# Swapping residues in an antibody against a Bacteroidota sorting domain protein

The target is a secretion system C-terminal sorting domain-containing protein from Bacteroidota.

Target sequence: MDCPPAPKPFTDKCIQMHIESLQPMLVEDSSHLTVLDCTTGRLVLKVLDIQGRVAKTVVTSMEEGNQRIALNMSDLRSGVYVLNAFFRDSFIKSFRFTKQ

Starting antibody Fv (heavy chain H: and light chain L:, each numbered sequentially): VH: EVKLEESGGGLVQPGGSMKLSCAASGFNFGFFPMDWVRQSPEKGLEWVAEIKAKPENFATNYAESVKGRFTISRDDSRSVVYLQMNNLKPEDTGIYYCTGVFSMYWGQGTTLTVSS VL: DIVLTQSPASLAVSLGQRATISCRASESVLVGGLTFMNWFQQKAGQPPKFLIYAASLLASGVPARFSGSGSGTDFSLIIHPVEEDDTAVYFCQQDKGVPHTFGGGTKLEIK

This is the structural model for those sequences.
């Protein structure tokens, strides 16, 4: 749950960032991460190979709003990978992709 | 070398229970979903259950034919996945495989026979 | 549920010739440019062995005489040239979503 439930009368809505997509999922050299409703903060992307070893880490500072983050994957060997995204040290989402 | 090794199969009467285990090694088990897949002559290969990794809060999914009767779980400190099977039926008979990392790794299977 | 229909159910091919195995999905298995179609080989008494992922990419250690093709809903596994060791049952599988589903299998025999 990205926002806590509101157990008492709250009038303020929780604005919650989320990661909409990693496209393309079949990657030649690069892909893009689409991030919506973001606030300022640190985004960490850990790319894991099929043995769970970290193949690369991408760290970027996010701005408010919607952003599309270009990801260079040209240094990865062909295979299946998992991208784990963390914002302000909290896990947000995991994406499977295949590097050609 | 990645290794998945199932255990716990055997003969059980209809209505009975059985718990399967799958020991994993050779990869960072805690980052990947794990599944159970079964095989029988009548139905071929049939996906049974999935448990997500810790980043996805260990979320589970079940085949409709086993929902409410089977429970998948995992112990990441021991790199083991389990399948608790209750209210077993003859149609649950088959070879049960543990699979990992998007079906890339398979164990040798353990046989469950549900018969009077 | 995505139904996978394999054809033929069995196939006998002469040593050195081409074997073609078809798999049809009841709906597209494409998401984000990635095709969630895999192929497995199962020899008698063994678990399935991962052969091909993303419709056409060879798993590690798989000989180049195996190839996969297709897009949308129609997929093929091609073995050329066929060798004695290829006697097995072959399955397609989709992992686009749950339930993950398998084709009914195709038994390949060498004449």
């Amino acid at each position: 749950m990205d926002c806590p439930p509101a157990p008492k009368p709250f009038t303020d809505k929780c604005i919650q960032m989320h990661i909409e997509s990693l496209q393309p999922m079949l990657v030649e050299d690069s892909s893009h991460l689409t991030v919506l409703d973001c606030t300022t903060g640190r985004l960490v992307l850990k790319v894991l190979d099929i043995q769970g070893r970290v193949a690369k880490t991408v760290v970027t500072s996010m701005e408010e709003g919607n952003q599309r983050i270009a990801l260079n994957m040209s240094d990865l060997r062909s295979g299946v990978y998992v991208l784990n995204a963390f914002f302000r040290d909290s896990f947000i989402k995991s994406f499977r992709f295949t590097k050609q | 070398e990645v290794k998945l090794e199932e255990s716990g199969g055997g003969l059980v009467q209809p209505g009975g229970s059985m718990k399967l285990s799958c020991a994993a090694s050779g990869f960072n088990f805690g980052f990947f979903p794990m599944d159970w897949v079964r095989q029988s002559p009548e139905k071929g290969l049939e996906w049974v259950a999935e448990i997500k990794a810790k980043p996805e809060n260990f979320a589970t999914n079940y085949a409709e034919s086993v929902k409410g009767r089977f429970t998948i779980s995992r112990d990441d400190s021991r790199s083991v996945v389990y399948l608790q099977m209750n209210n077993l039926k003859p149609e649950d008979t088959g070879i049960y495989y543990c699979t990992g990392v998007f079906s890339m790794y398979w164990g040798q299977g353990t046989t469950l026979t549900v018969s009077s | 549920d995505i139904v996978l229909t394999q054809s033929p159910a069995s196939l006998a091919v002469s040593l050195g010739q081409r074997a073609t195995i078809s798999c049809r999905a009841s709906e597209s298995v494409l998401v984000g440019g990635l095709t969630f179609m895999n192929w497995f080989q199962q020899k008698a008494g063994q678990p399935p062995k991962f052969l091909i992922y993303a419709a056409s990419l060879l798993a590690s250690g798989v000989p180049a005489r195996f190839s996969g093709s297709g897009s949308g809903t129609d997929f093929s596994l091609i073995i050329h040239p066929v060798e004695e060791d290829d006697t097995a049952v072959y399955f397609c599988q989709q992992d686009k979503g749950v339930p993950h589903t398998f084709g009914g299998g195709t038994k390949l025999e060498i004449k």

All structures and binding effects described here are computed predictions, not measurements.

## Candidate 1: L:p.Leu34Gln

Q: Is L:p.Leu34Gln predicted to be deleterious to binding of the target?

A: Yes, deleterious. In CDR-L1, L:Leu34 rests against target Met25, Leu26 and Thr98. Glutamine keeps Met25 and hydrogen-bonds to Thr98, but loses Leu26. The polar bond apparently cannot replace leucine's fit against this largely nonpolar patch. The starting design remains the parent sequence.

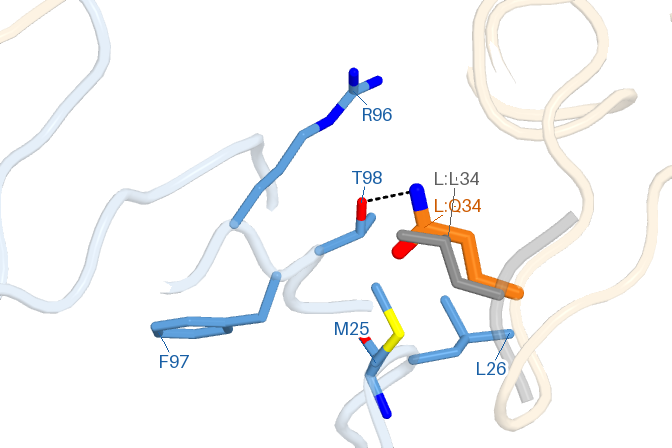
L:p.Leu34Gln beside target Met25, Leu26 and Thr98, with the old side chain gray, the new one orange and target residues blue. Only one of the repeated predictions is pictured each time, with dashes for its possible hydrogen bonds; the text counts only contacts that most of the models share.

## Candidate 2: L:p.Tyr53Arg

Q: Is the L:p.Tyr53Arg variant predicted to be a poorer binder than the parent sequence?

A: Yes, a much poorer binder. The framework residue L:Tyr53 lies against target Gly79, Val80 and Thr98, whereas arginine cannot be placed with confidence. A flexible, charged chain is probably a poor substitute for a flat ring on this uncharged surface. Tyrosine stays.

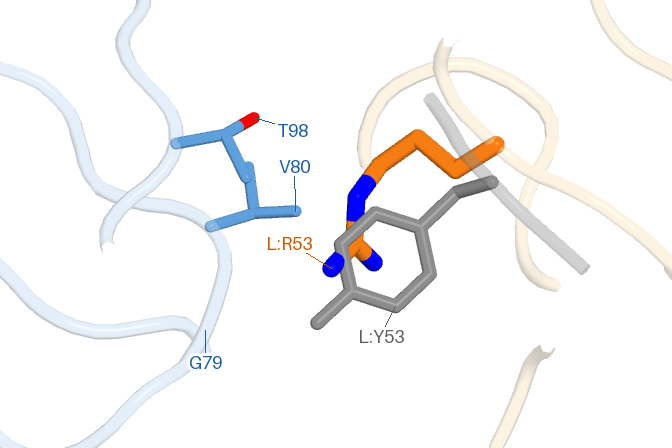
L:p.Tyr53Arg with target Gly79, Val80 and Thr98.

## Candidate 3: H:p.Phe31Tyr

Q: State whether H:p.Phe31Tyr is expected to be favourable or unfavourable for binding.

A: Neither; it looks neutral. Either ring at this CDR-H1 position leans on target Leu48. The added hydroxyl finds no partner, and seems to be tolerated without contributing. The parent sequence keeps phenylalanine.

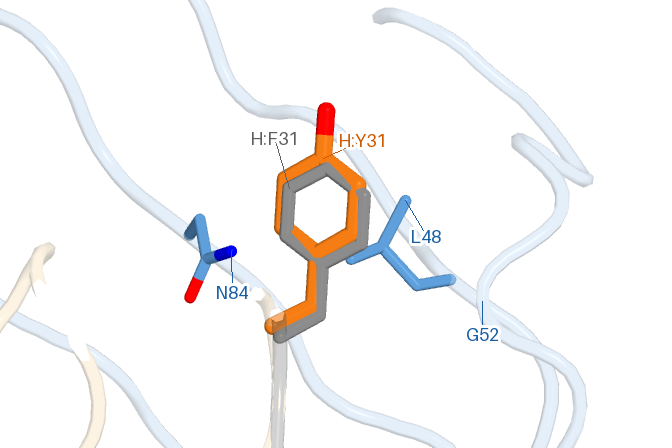
H:p.Phe31Tyr with target Leu48, Gly52 and Asn84.

## Candidate 4: H:p.Tyr105Arg

Q: Is H:p.Tyr105Arg deleterious to predicted binding?

A: No, it is neutral. H:Tyr105 in CDR-H3 only grazes target Ile50 and Gln51, and arginine just brushes Gln51. With so little contact at this stage, there is presumably little to lose. The swap is not adopted.

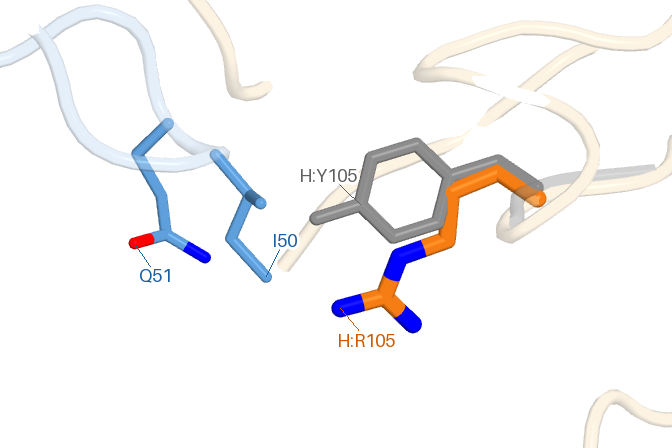
H:p.Tyr105Arg with target Ile50 and Gln51.

## Candidate 5: L:p.Val31Glu

Q: Is the L:p.Val31Glu variant modelled as a poorer binder than the parent sequence?

A: No, it is a better binder. Both valine and glutamate at this CDR-L1 position make only glancing contact with target Met25, so the contacts do not explain the gain. A charged side chain may suit a partly exposed site, but that is conjecture. This candidate becomes the parent sequence.

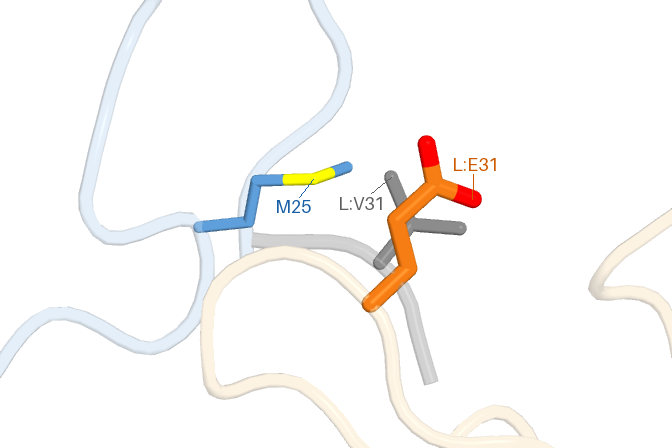
L:p.Val31Glu with target Met25.

## Candidate 6: H:p.Phe32Ser

Q: State whether H:p.Phe32Ser is predicted to be favourable or unfavourable for binding.

A: Strongly unfavourable. H:Phe32 in CDR-H1 covers the target loop at Ile50, Gln51 and Gly52 and reaches Val82 on a strand. Serine makes no lasting contact with the target. The small polar side chain likely leaves bare a surface that the ring buries. Phenylalanine is retained.

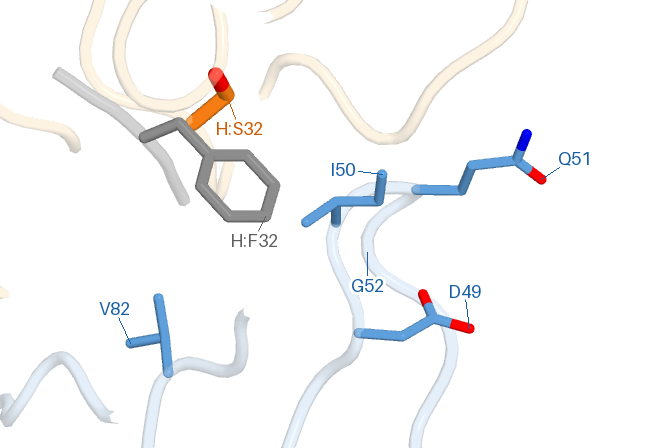
H:p.Phe32Ser with target Ile50, Gln51, Gly52 and Val82.

## Candidate 7: H:p.Pro55Leu

Q: Is H:p.Pro55Leu expected to be deleterious to binding of the target?

A: No; it is advantageous. In CDR-H2, H:Pro55 meets only target Phe91. Leucine keeps that contact and extends to Asn84 and Phe86. Its longer aliphatic chain seems well sized for this aromatic patch, burying surface that proline cannot reach. The swap joins L:p.Val31Glu in the parent sequence.

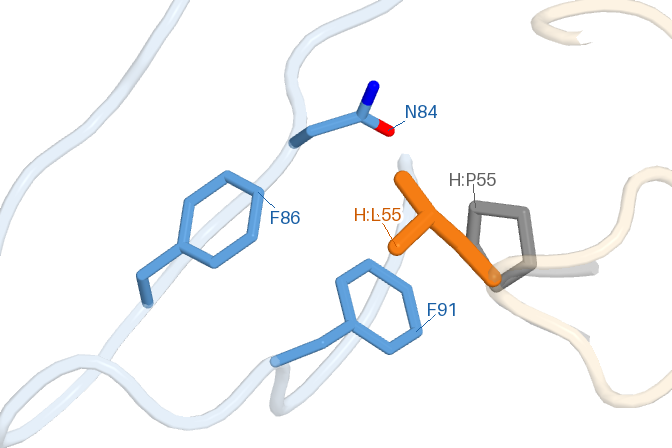
H:p.Pro55Leu with target Asn84, Phe86 and Phe91.

## Candidate 8: L:p.Phe36Ile

Q: Is the L:p.Phe36Ile variant a poorer predicted binder than the parent sequence?

A: Yes, a poorer binder. L:Phe36 in CDR-L1 sits against target Met25 and Arg96. Isoleucine loses Met25 and scarcely reaches Arg96, although L:Glu31 now settles against Met25. Aromatic rings pair well with both methionine and arginine, which may be why being hydrophobic is not enough here. The swap is dropped.

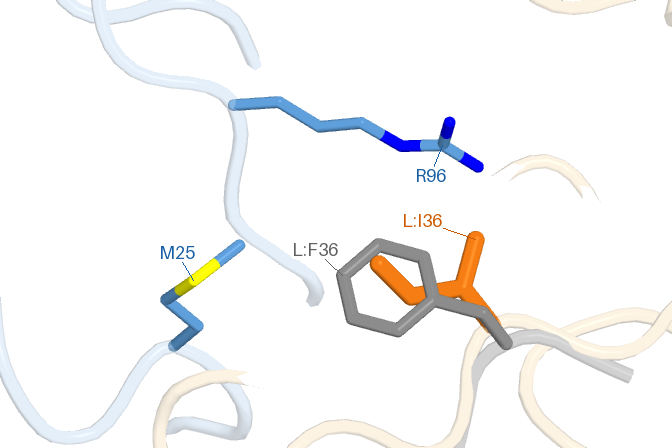
L:p.Phe36Ile with target Met25 and Arg96.

## Candidate 9: H:p.Glu56Gln

Q: State whether H:p.Glu56Gln is modelled as favourable or unfavourable for binding.

A: Neither; it appears neutral. In the parent sequence, H:Glu56 of CDR-H2 lies alongside target Phe91 and Ser94. Glutamine trades that packing for a hydrogen bond to Ser94. The exchange seems even, suggesting that the negative charge is dispensable. Glutamate stays.

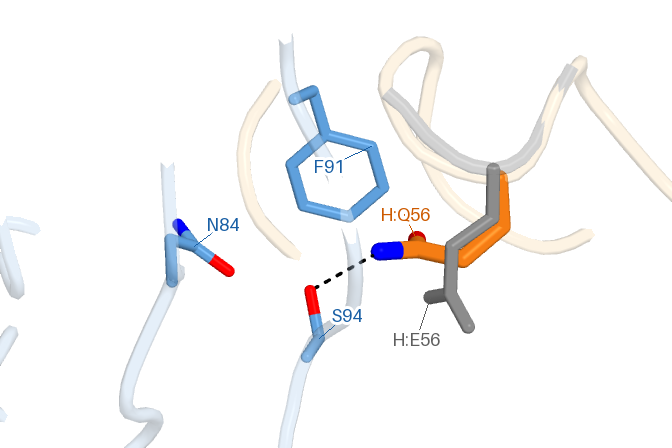
H:p.Glu56Gln with target Phe91 and Ser94.

## Candidate 10: L:p.Gly32Leu

Q: Is L:p.Gly32Leu predicted to be deleterious to binding?

A: No, it is neutral. L:Gly32 in CDR-L1 forms a backbone-to-backbone hydrogen bond with target Met25. Leucine preserves it and adds packing against Gln23 and Met25, to no clear benefit. What matters here may be the backbone bond, which either residue can supply. The parent sequence is unchanged.

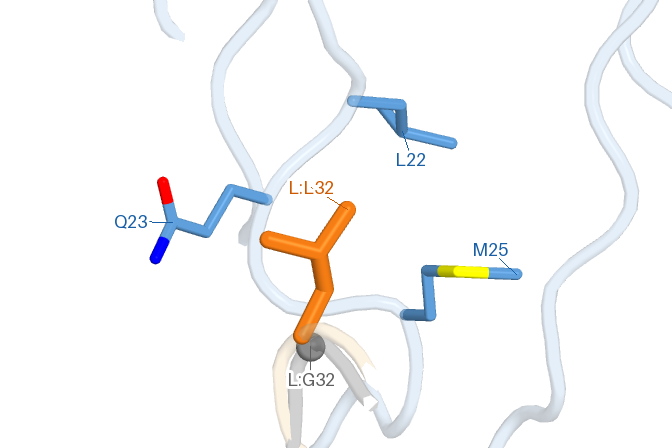
L:p.Gly32Leu with target Gln23 and Met25.

## Candidate 11: H:p.Leu55Trp

Q: Is the H:p.Leu55Trp variant expected to be a poorer binder than the parent sequence?

A: Yes, a poorer binder. Tryptophan still meets target Phe86 and Phe91 but gives up leucine's contact with Asn84, while H:Phe31 picks up target Gly52. Taken with the proline result, this suggests a preferred size: leucine reaches across the patch, whereas the rigid indole may be too bulky to sit as well. Leucine is kept.

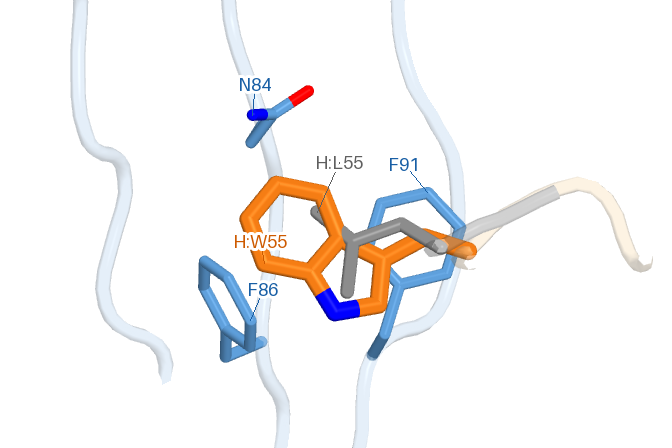
H:p.Leu55Trp with target Asn84, Phe86 and Phe91.

## Candidate 12: L:p.Leu34Ile

Q: State whether L:p.Leu34Ile is favourable or unfavourable for predicted binding.

A: Strongly unfavourable. Isoleucine retains target Met25, Leu26 and Thr98 and even adds Phe97, so its own contacts do not explain the drop. Elsewhere, L:Phe36 loses target Met25 and L:Tyr53 loses target Gly79. Moving the branch closer to the backbone may shift how the light chain sits, at its neighbours' expense. Leucine stays.

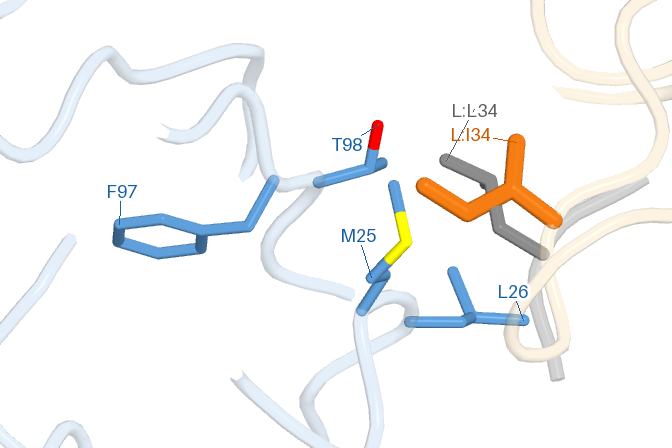
L:p.Leu34Ile with target Met25, Leu26, Phe97 and Thr98.

## Candidate 13: L:p.Phe36Glu

Q: Is L:p.Phe36Glu modelled as deleterious to binding of the target?

A: Yes, severely so. Glutamate forms a salt bridge with target Arg96 but gives up the ring's packing against Met25 and Arg96. That arginine already pairs with L:Asp95 of CDR-L3, so another acid may add little while being costly to remove from water. As with isoleucine, the missing ring is the likely problem. The swap is rejected.

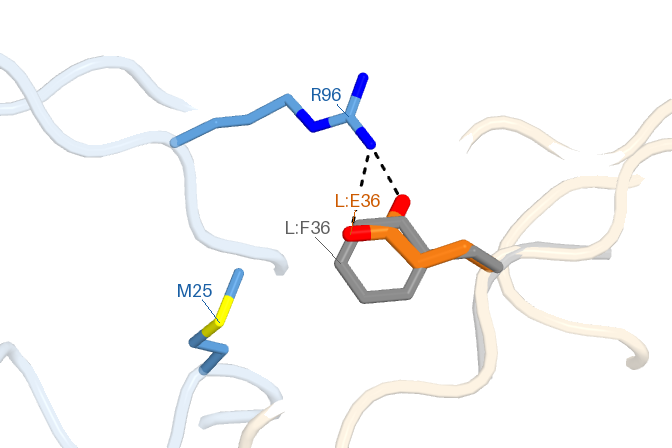
L:p.Phe36Glu with target Met25 and Arg96.

## Candidate 14: L:p.Leu34Tyr

Q: Is the L:p.Leu34Tyr variant predicted to be a poorer binder than the parent sequence?

A: Yes, a far poorer binder. Tyrosine keeps target Met25 and hydrogen-bonds to Arg96, but leaves Leu26 and Thr98. L:Tyr53 also loses target Gly79, and H:Tyr105 loses a hydrogen bond that it makes to the backbone of target Ile50 in the current parent sequence. The large ring seems to fit badly enough to disturb both chains. It is not carried forward.

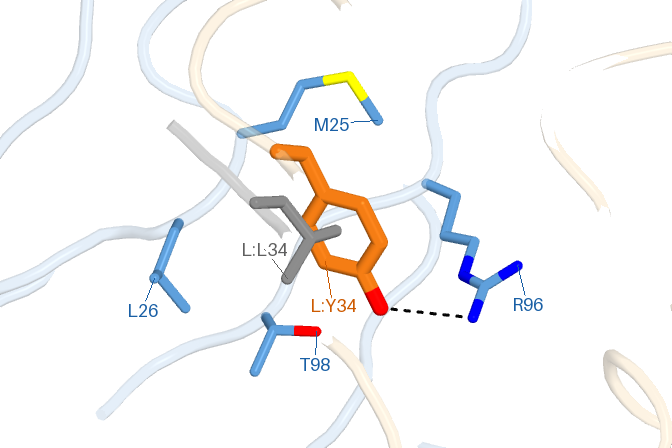
L:p.Leu34Tyr with target Met25, Leu26, Arg96 and Thr98.

## Candidate 15: L:p.Leu34Val

Q: State whether L:p.Leu34Val is expected to be favourable or unfavourable for binding.

A: Unfavourable. Valine holds on to target Met25 and Leu26 but falls short of Thr98. Together with glutamine, isoleucine and tyrosine, it points to a site that needs leucine's particular length and branching as well as its nonpolar character. The parent sequence keeps L:Leu34.

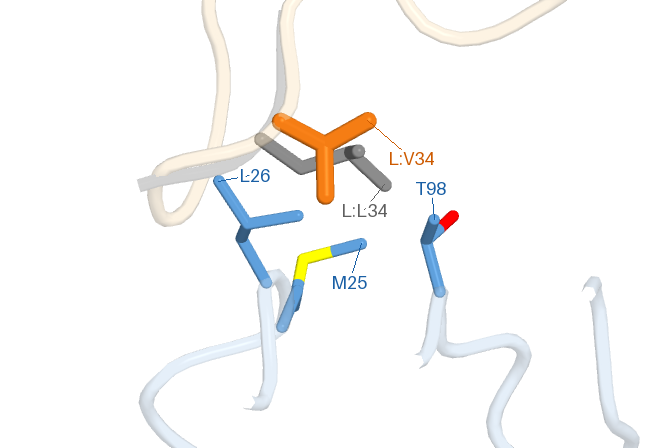
L:p.Leu34Val with target Met25, Leu26 and Thr98.

## Candidate 16: H:p.Met104Ile

Q: Is H:p.Met104Ile predicted to be deleterious to binding of the target?

A: No; it is advantageous. At this CDR-H3 position, methionine and isoleucine both nestle against target Ile50 and Val80. The difference appears next door, where H:Tyr105 gains packing against Ile50. The stiffer, branched side chain may steady the loop on this hydrophobic patch. The swap enters the parent sequence.

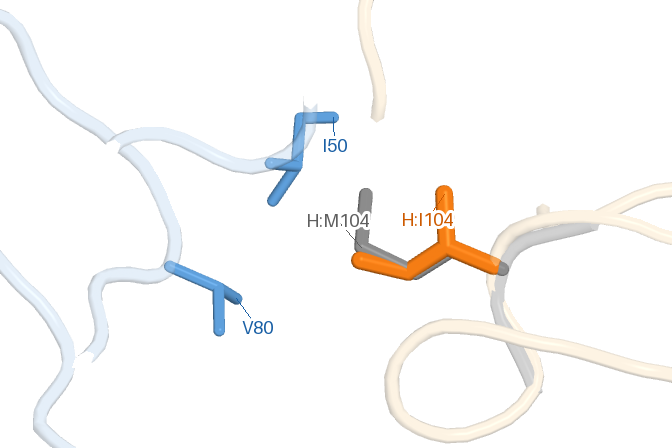
H:p.Met104Ile with target Ile50 and Val80.

## The resulting design

The best design overall is H:p.Pro55Leu/p.Met104Ile with L:p.Val31Glu. It is predicted to bind far better than the starting antibody, and its interface is modelled with confidence.

Final sequence: VH: EVKLEESGGGLVQPGGSMKLSCAASGFNFGFFPMDWVRQSPEKGLEWVAEIKAKLENFATNYAESVKGRFTISRDDSRSVVYLQMNNLKPEDTGIYYCTGVFSIYWGQGTTLTVSS VL: DIVLTQSPASLAVSLGQRATISCRASESVLEGGLTFMNWFQQKAGQPPKFLIYAASLLASGVPARFSGSGSGTDFSLIIHPVEEDDTAVYFCQQDKGVPHTFGGGTKLEIK

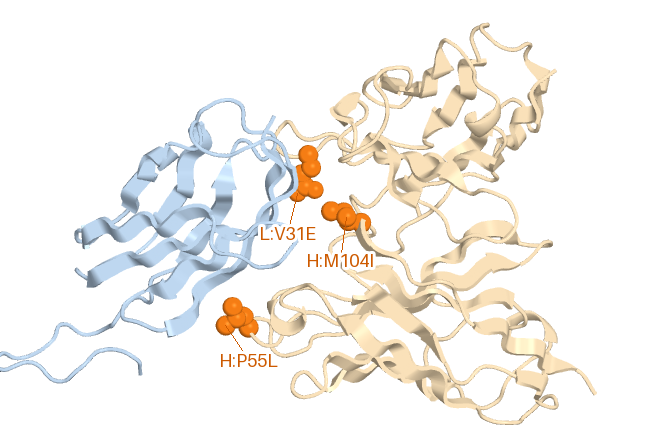
The whole final complex, with the target pale blue, the binder pale orange and the side chains that differ from the start as orange spheres.

## What this target wants from a binder

The predictions favour well-fitted nonpolar side chains over the target's strands and adjoining loops. On the heavy chain, that means the ring of H:Phe32 across target Ile50 to Gly52 and Val82, isoleucine at H:104 against Ile50 and Val80, and a medium-sized leucine at H:55 against Asn84, Phe86 and Phe91.

On the light chain, they favour leucine specifically at L:34, against target Met25, Leu26 and Thr98. They also favour aromatic rings at L:36, against Met25 and Arg96, and at L:53, against Gly79, Val80 and Thr98. Glutamate is preferred to valine at L:31, for reasons that remain unclear.

Other modelled contacts persist from start to finish but are not probed by any swap. These include H:Asn28 hydrogen-bonding to the backbone of target Gln51 and Gly52, H:Phe102 against Val80, Val82 and Arg96, and the salt bridge from L:Asp95 to Arg96. H:31, H:56, H:105 and L:32 each tolerate the one swap tried, though H:Tyr105 engages target Ile50 more closely in the final design than when it is tested.

The predictions argue against removing the rings at H:32, L:36 and L:53, oversizing H:55, or reshaping L:34, even to an isomer. At L:34 and L:36, a new hydrogen bond or salt bridge does not make up for lost packing, and an added contact is no guarantee of a gain when neighbouring residues lose theirs.